Student: A greasy methionine sits in a loop among asparagines and aspartates on this target, a PaaI family thioesterase from Eubacteriales. How do mutations fare in an antibody Fv facing it?

The target is: MVDLNLLEAGNVWKFIGMEIVRNSEGRPGVQVINTNNLRQVYGAMHGGIISMAVDAAGAVVVNEHVGRDFAVSTVELKVNYLLPVIDSDIVVYAKIVKKGKRLMVTTVEVLDNMANIVAVGIVTYIVKPIDNSSK

The starting heavy chain (HC) and light chain (LC), each numbered sequentially, are: VH: EVQLVESGGGLIQPGGSLRLSCAASGLPLSDFYISWVRQAPGKGLEWVSVIGQEGKTAYADSVKGRFTISRDNSKNTLYLQMNSLRAEDTAVYYCARESRAGRSWGQGTLVTVSS VL: DIQMTQSPSSLSASVGDRVTITCQASQDIKVRLNWYQQKPGKAPKLLIYDATSLHTGVPSRFSGSGSGTDFTFTISSLQPEDIATYYCQQHLRIPYTFGQGTRLEIK

The predicted pose of the binder on its target:
Amino acid sequence: MVDLNLLEAGNVWKFIGMEIVRNSEGRPGVQVINTNNLRQVYGAMHGGIISMAVDAAGAVVVNEHVGRDFAVSTVELKVNYLLPVIDSDIVVYAKIVKKGKRLMVTTVEVLDNMANIVAVGIVTYIVKPIDNSSK
Amino acid sequence: EVQLVESGGGLIQPGGSLRLSCAASGLPLSDFYISWVRQAPGKGLEWVSVIGQEGKTAYADSVKGRFTISRDNSKNTLYLQMNSLRAEDTAVYYCARESRAGRSWGQGTLVTVSS
Amino acid sequence: DIQMTQSPSSLSASVGDRVTITCQASQDIKVRLNWYQQKPGKAPKLLIYDATSLHTGVPSRFSGSGSGTDFTFTISSLQPEDIATYYCQQHLRIPYTFGQGTRLEIK
């Protein structure tokens, strides 16, 4: 939304242990620490958690791009799960591939601790100005 | 649960080579990160190497270029090929599953590098 | 690489004492810190994972706290069987480095 630190402070992000990280070039991404509470019935990280991280990573990049005066909402999310996540955490990085008037499209990669791509995604966001009236 | 049993340790001269094995039961090694960790006599624990799913590997700087971790999925066995051995490689070598909640260790195998 | 520094290197205490060992990471490791106990001639045993979680079968006198870079391991009332060397290890980022160890002895 406004400040990337406010995204990390969100109840859902805290609930699943999702945090913003930056690579050596300062590029923001999202990390999810793979705690036992995130496992599906067969022992891998639940696909829903991975999908939440994909959505979050796209939102981080779009919010950083458009700044504090804009609200960002997800329109569409597609994820392909490529490898199970069992003994690894994930880090997720997104790229804006289309900057439309109201719509932004991102591509997303989910990486494990050894940089294997474990999932990929495409996420579309709608961007709207925030009404900042002081009243 | 997971059982890990190391073998292949012994006495070797400096410059020599040795291959350690770690036989696993209770899980397929192909799905997990498995590490080698060593401990020199009277010293602390030192992480040596890891192999993850899809066969990617990583090494401690002290062993890069000399040690190779590998896995034979058909035998559910992890290997550590150690070449150009030095006196400072003398240690008990453990294999260990990298798990957040259920880390399993083998009992270790002793490697002694001396003239 | 993330360096792990334990304090103290050795410690003497009496049965029933509260024992505290600290571990400091050179970078933010979130909660990805394990504590191990090792008795002479034995493989290390996991006591605490992810900074605060007790491994199955570990007595409740053992506890861990901290996040980020500063972590604490505590034995609330030292027992004779707790004589061992204790290690911290980060497992956020490869290489999964260990602290240098803390040798615990009974006075």

Tutor: That is Met114. All structures and effects here are computed, with a model's assessment of the interface, not an experiment, deciding each outcome.

Student: What does HC Y33L, in CDR-H1, do?

Tutor: It is expected to hurt. HC Tyr33 lies against the target's Asp87, Ser88, Asn113 and Met114, hydrogen bonding to Asp112 and the Met114 backbone, while its own backbone bonds to Asp87. Leucine lacks the ring and hydroxyl, and the model cannot place this design reliably.

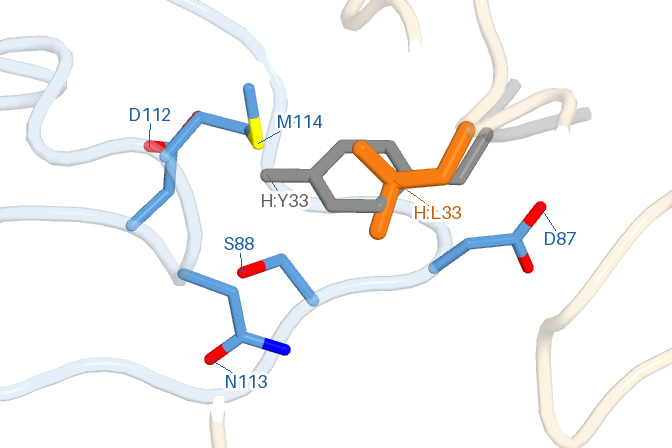
HC Y33L near target Asp87, Asp112 and Met114, with the old side chain gray, the new orange and target residues blue. Only one of the repeated predictions is pictured each time, with dashes for its possible hydrogen bonds; the text follows the consensus of the predictions, so the two can differ.

Student: And LC K30Y, in CDR-L1?

Tutor: It is predicted to be tolerated, leaving the running best unchanged. Tyrosine gives up lysine's salt bridge to target Glu19 but still rests against Glu19 and Ile33. LC Arg93 gains a hydrogen bond to target Gln31, which may compensate.

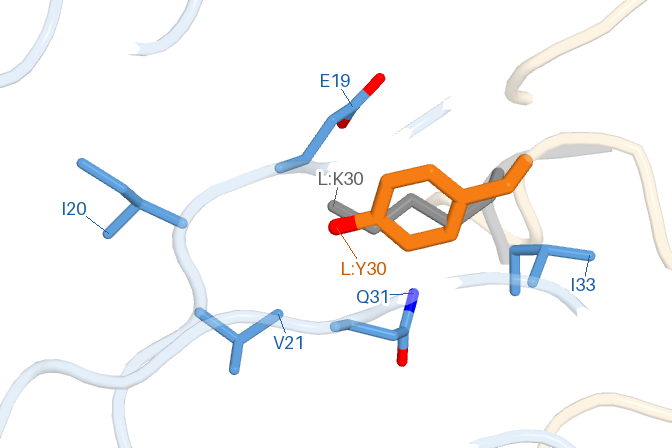
LC K30Y near target Glu19, Gln31 and Ile33.

Student: What about HC E54D, in CDR-H2?

Tutor: That is a large predicted loss. The glutamate leans on the target's Leu83 and Asn116; with aspartate, the pose is uncertain. The charge is the same, so reach probably matters.

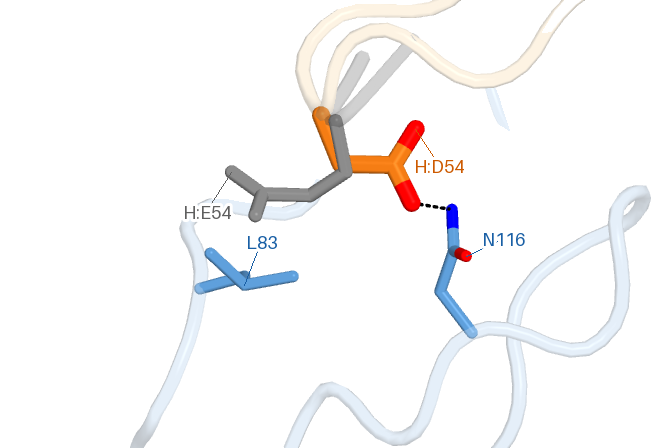
HC E54D near target Leu83 and Asn116.

Student: Suppose HC Y33P comes with HC R100G, in CDR-H3?

Tutor: The pair is predicted to impair binding, and no dependable pose emerges. Proline removes the tyrosine ring and backbone NH, while glycine removes an arginine that hydrogen bonds to target Asn36 and the Asn34 backbone. Neither can be blamed alone.

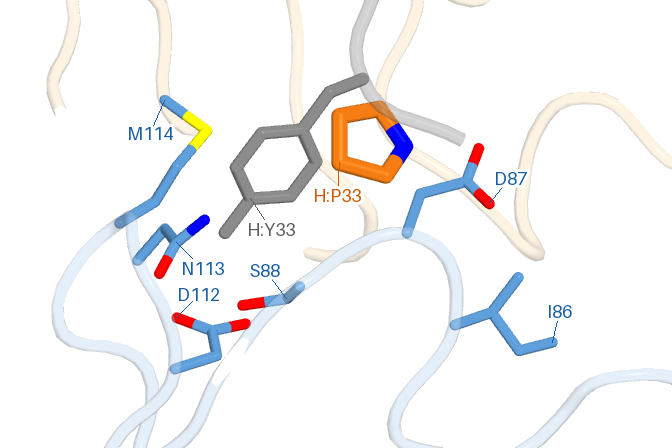
HC Y33P near target Asp87, Ser88 and Met114.

Student: How does HC Y33D fare?

Tutor: It is predicted to be very damaging, with no settled pose. Aspartate replaces the broad ring with a small negative group near the target's Asp87 and Asp112, plausibly adding repulsion to lost packing.

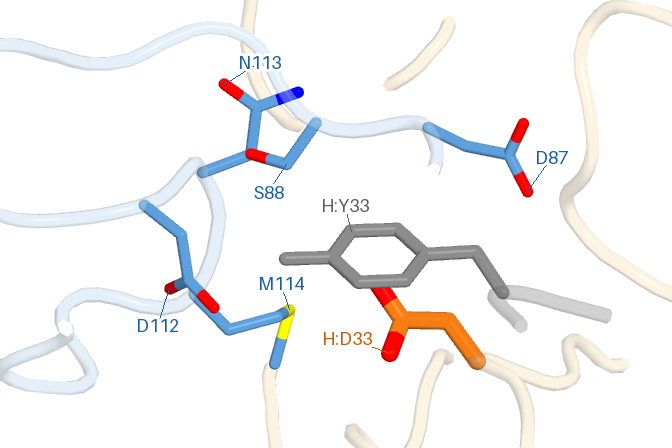
HC Y33D near target Asp87, Asp112 and Met114.

Student: And HC G52V, in CDR-H2?

Tutor: It is expected to hurt badly. The glycine only grazes target Met114, and the valine design has no trustworthy pose. A branched side chain may crowd this spot or distort the loop.

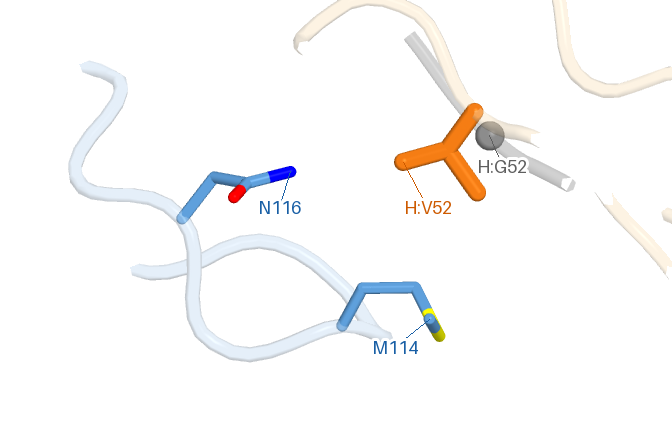
HC G52V near target Met114 and Asn116.

Student: What happens with LC Y96W, in CDR-L3?

Tutor: The prediction is a heavy loss. Tyrosine hydrogen bonds to target Asn113, whereas tryptophan leaves the pose unresolved. It lacks the hydroxyl, and its larger ring may not fit.

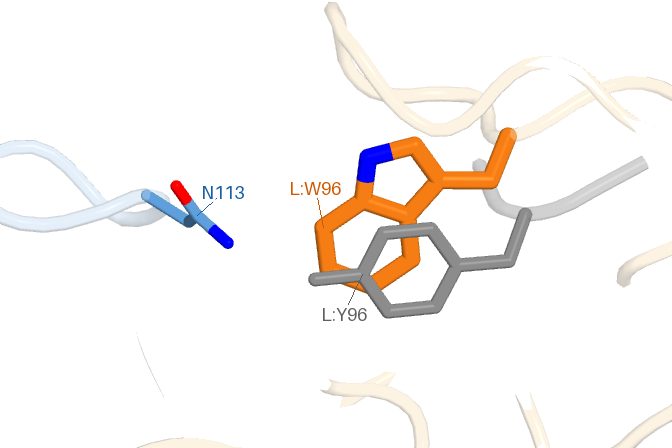
LC Y96W near target Asn113.

Student: How about LC I29V in CDR-L1 with LC I94F in CDR-L3?

Tutor: Together they are predicted to improve binding and become the running best. Position 29 makes no lasting target contact either way. Phenylalanine, like isoleucine, lies against target Met114, and aromatic rings suit methionine's sulfur, though the credit cannot be divided. HC Tyr33 gains a hydrogen bond to target Ser88, and HC Lys56 loses one to the Ala115 backbone.

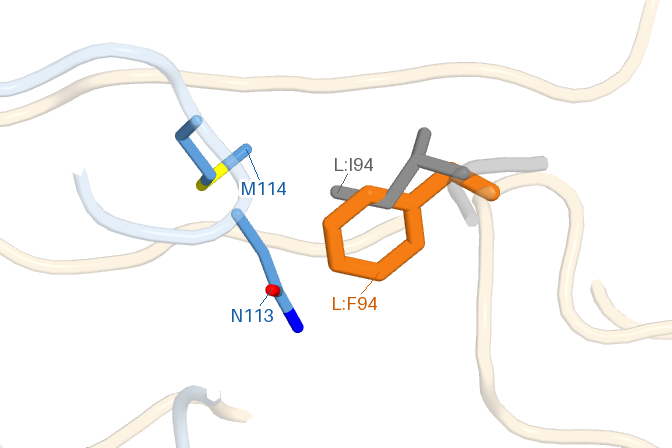
LC I94F near target Asn113 and Met114.

Student: On that background, what does LC K30Q do?

Tutor: It is predicted to be very harmful. Lysine's salt bridge to target Glu19 and packing on Ile33 give way to an uncertain pose. Tyrosine was tolerated earlier without a charge, so perhaps either charge or a broad packing surface serves, and glutamine offers neither.

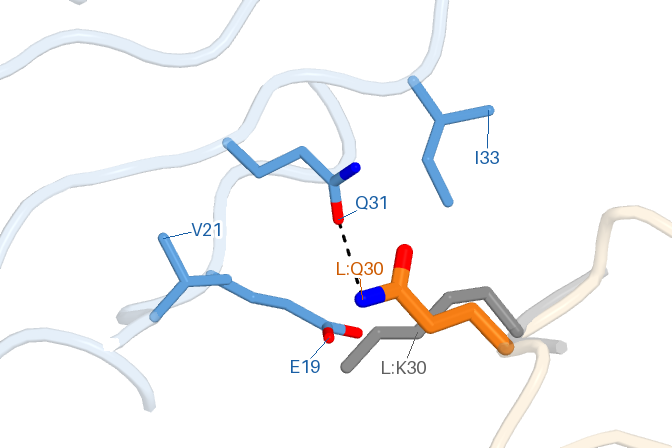
LC K30Q near target Glu19 and Ile33.

Student: And LC V31F in CDR-L1 with LC L92I in CDR-L3?

Tutor: That is a predicted loss. Valine only brushes target Ile33, while phenylalanine settles against Ile33 and Thr35; position 92 stays marginal. HC Lys56 regains its Ala115 backbone bond, but HC Asp31 loses contact with target Ile86 and HC Tyr33 its Ser88 bond. The added bulk may shift the binder, though neither mutation is isolated.

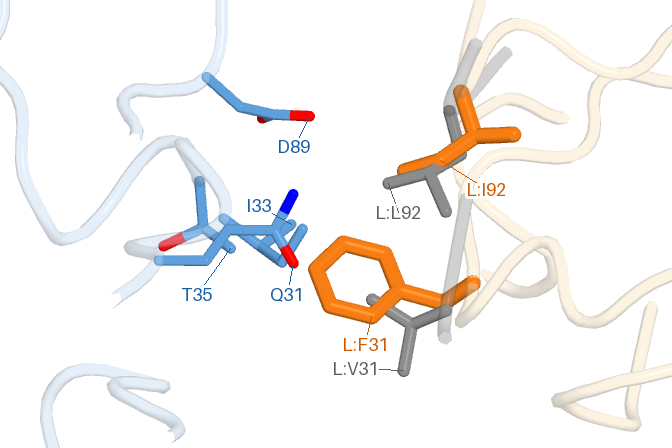
LC V31F and LC L92I near target Gln31, Ile33, Thr35 and Asp89.

Student: What about LC Y49E, in the framework?

Tutor: It is predicted to be advantageous and joins the running best. Tyrosine touches and hydrogen bonds to target Asn36, while glutamate has no stable contact. LC Tyr96 also loses its Asn113 bond, and LC Arg32 now sits near the like-charged target Arg39. These contacts do not explain the gain, though added negative charge might ease that repulsion.

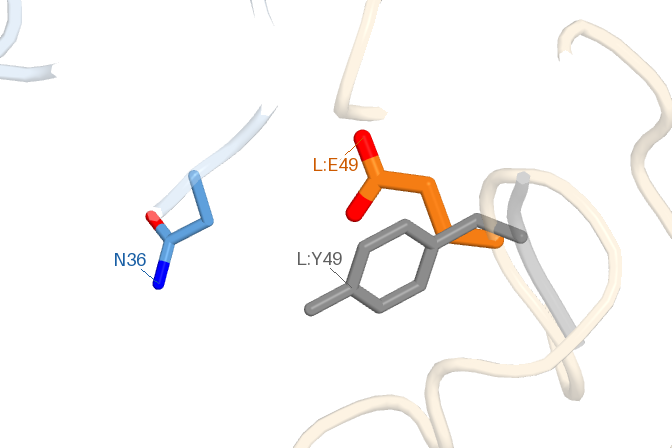
LC Y49E near target Asn36.

Student: And HC K56L, in CDR-H2?

Tutor: It is predicted to impair binding severely. Lysine lies along the target's Met114 and Asn116, hydrogen bonding to the former's backbone and to the latter. Leucine keeps only the Met114 packing, suggesting that the length and polar tip matter.

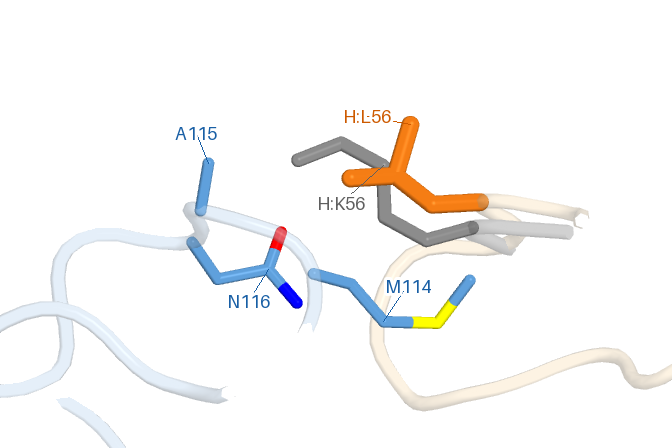
HC K56L near target Met114, Ala115 and Asn116.

Student: How does HC Y33D fare on the present running best?

Tutor: Again the predicted loss is large. Tyrosine's packing and its bonds to target Asp87 and Ser88 dwindle to glancing contacts with Asp87, Asn113 and Met114. HC Gln53 also loses its backbone bond to target Asn116, and bonds regained by HC Lys56 and LC Tyr96 evidently cannot compensate.

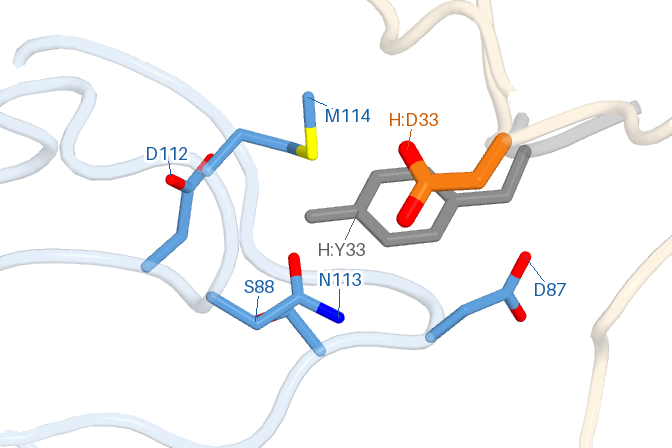
HC Y33D near target Asp87, Ser88, Asn113 and Met114.

Student: What about HC R97L with HC R100S, both in CDR-H3?

Tutor: The pair is expected to help and is carried forward. Leucine abandons Arg97's salt bridge to target Asp87, but HC Ser99 now hydrogen bonds there. At position 100, serine keeps arginine's contact with target Arg39 and its bond to the Gly43 backbone, dropping the Ile86 backbone bond and the positive charge. Reduced repulsion is plausible, although HC Arg103 now approaches Arg39 and neither mutation appears alone.

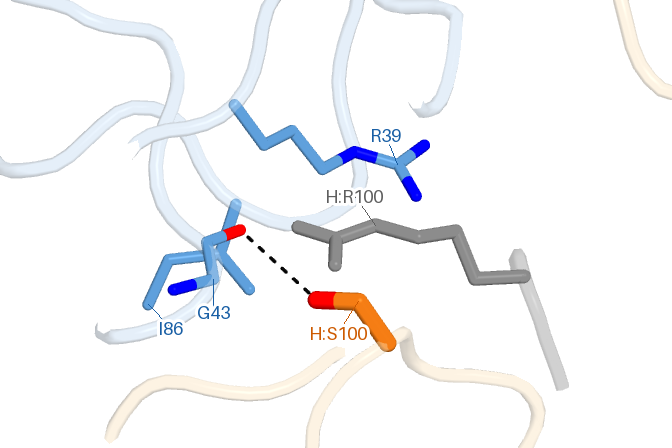
HC R100S near target Arg39, Gly43 and Ile86, with the old binder laid onto the new pose.

Student: And HC I51K in CDR-H2 with LC D50A in CDR-L2?

Tutor: They are expected to hurt greatly. Position 51 has no persistent target contact either way, and alanine loses only a faint touch on target Thr35. HC Ser100 trades its Arg39 packing and Gly43 bond for a bond to Arg39. The contacts explain little; lysine may disturb the binder's fold, and both mutations make the binder more positive.

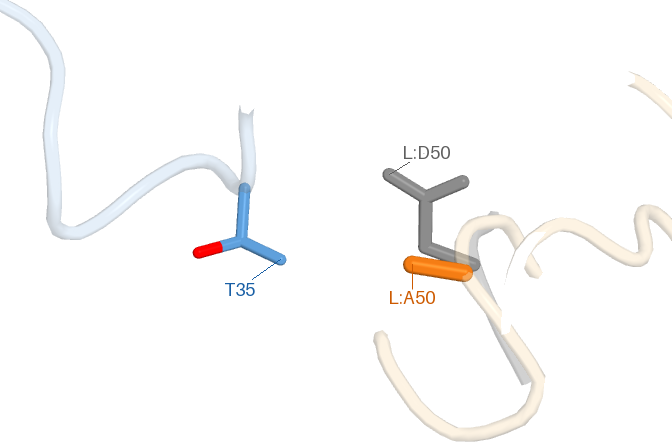
LC D50A near target Thr35.

Student: What of HC A101R in CDR-H3 with LC E49Y?

Tutor: That combination is predicted to be harmful. Arginine reaches the target's Tyr42 backbone with a hydrogen bond where alanine had no regular contact. The restored tyrosine loses glutamate's slight touch on target Arg39 without recovering the Asn36 bond. Both raise the net charge, which may be unwelcome near Arg39, but their effects are inseparable.

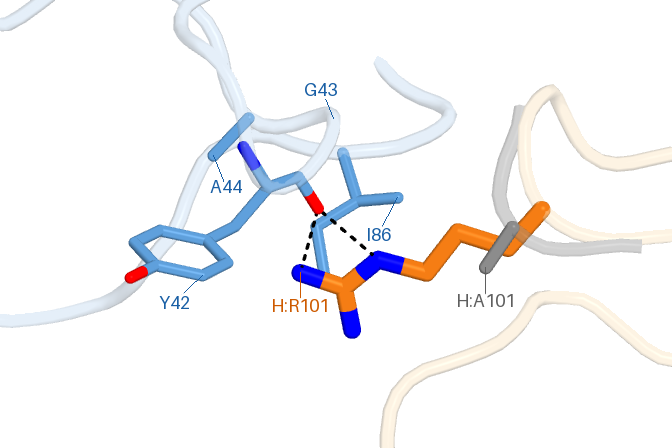
HC A101R near target Tyr42, Gly43 and Ile86.

Student: Which design is best overall?

Tutor: The one carrying LC I29V, Y49E and I94F with HC R97L and R100S. It is a large predicted gain over the start, with a confidently modelled interface.

Its sequence is: VH: EVQLVESGGGLIQPGGSLRLSCAASGLPLSDFYISWVRQAPGKGLEWVSVIGQEGKTAYADSVKGRFTISRDNSKNTLYLQMNSLRAEDTAVYYCALESSAGRSWGQGTLVTVSS VL: DIQMTQSPSSLSASVGDRVTITCQASQDVKVRLNWYQQKPGKAPKLLIEDATSLHTGVPSRFSGSGSGTDFTFTISSLQPEDIATYYCQQHLRFPYTFGQGTRLEIK

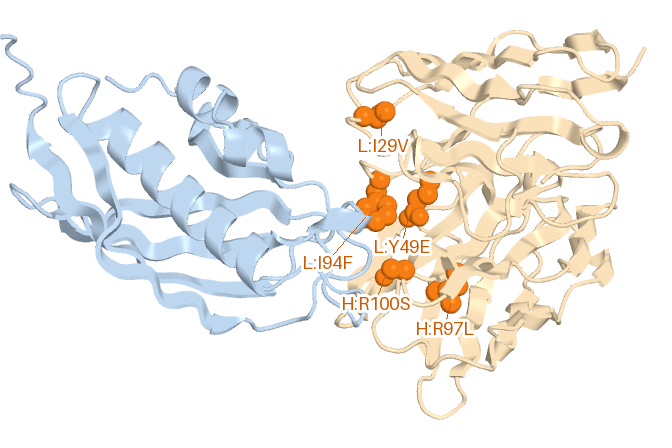
The final complex, with the target pale blue, the binder pale orange and side chains that differ from the start as orange spheres.

Student: So what does this target want from a binder?

Tutor: The predictions favor surrounding target Met114 with HC Tyr33, Val50 and Lys56 and LC Phe94. Position 33 prefers its tyrosine, which also meets target Asp87, and position 56 a long hydrogen-bond donor. HC Gln53 bonds to the target's Pro84 backbone and Asn116, while HC Glu54 appears to need its full length beside Leu83. On the acidic side, LC Arg32 pairs with target Asp89, and LC 30 takes lysine or tyrosine against Glu19 and Ile33.

Near target Arg39, the predictions lean toward less positive charge, with serine at HC 100 and glutamate at LC 49, though serine's benefit is seen only in a pair. They argue against leucine or aspartate at HC 33, leucine at HC 56, glutamine at LC 30, and extra bulk at HC 52 or LC 96.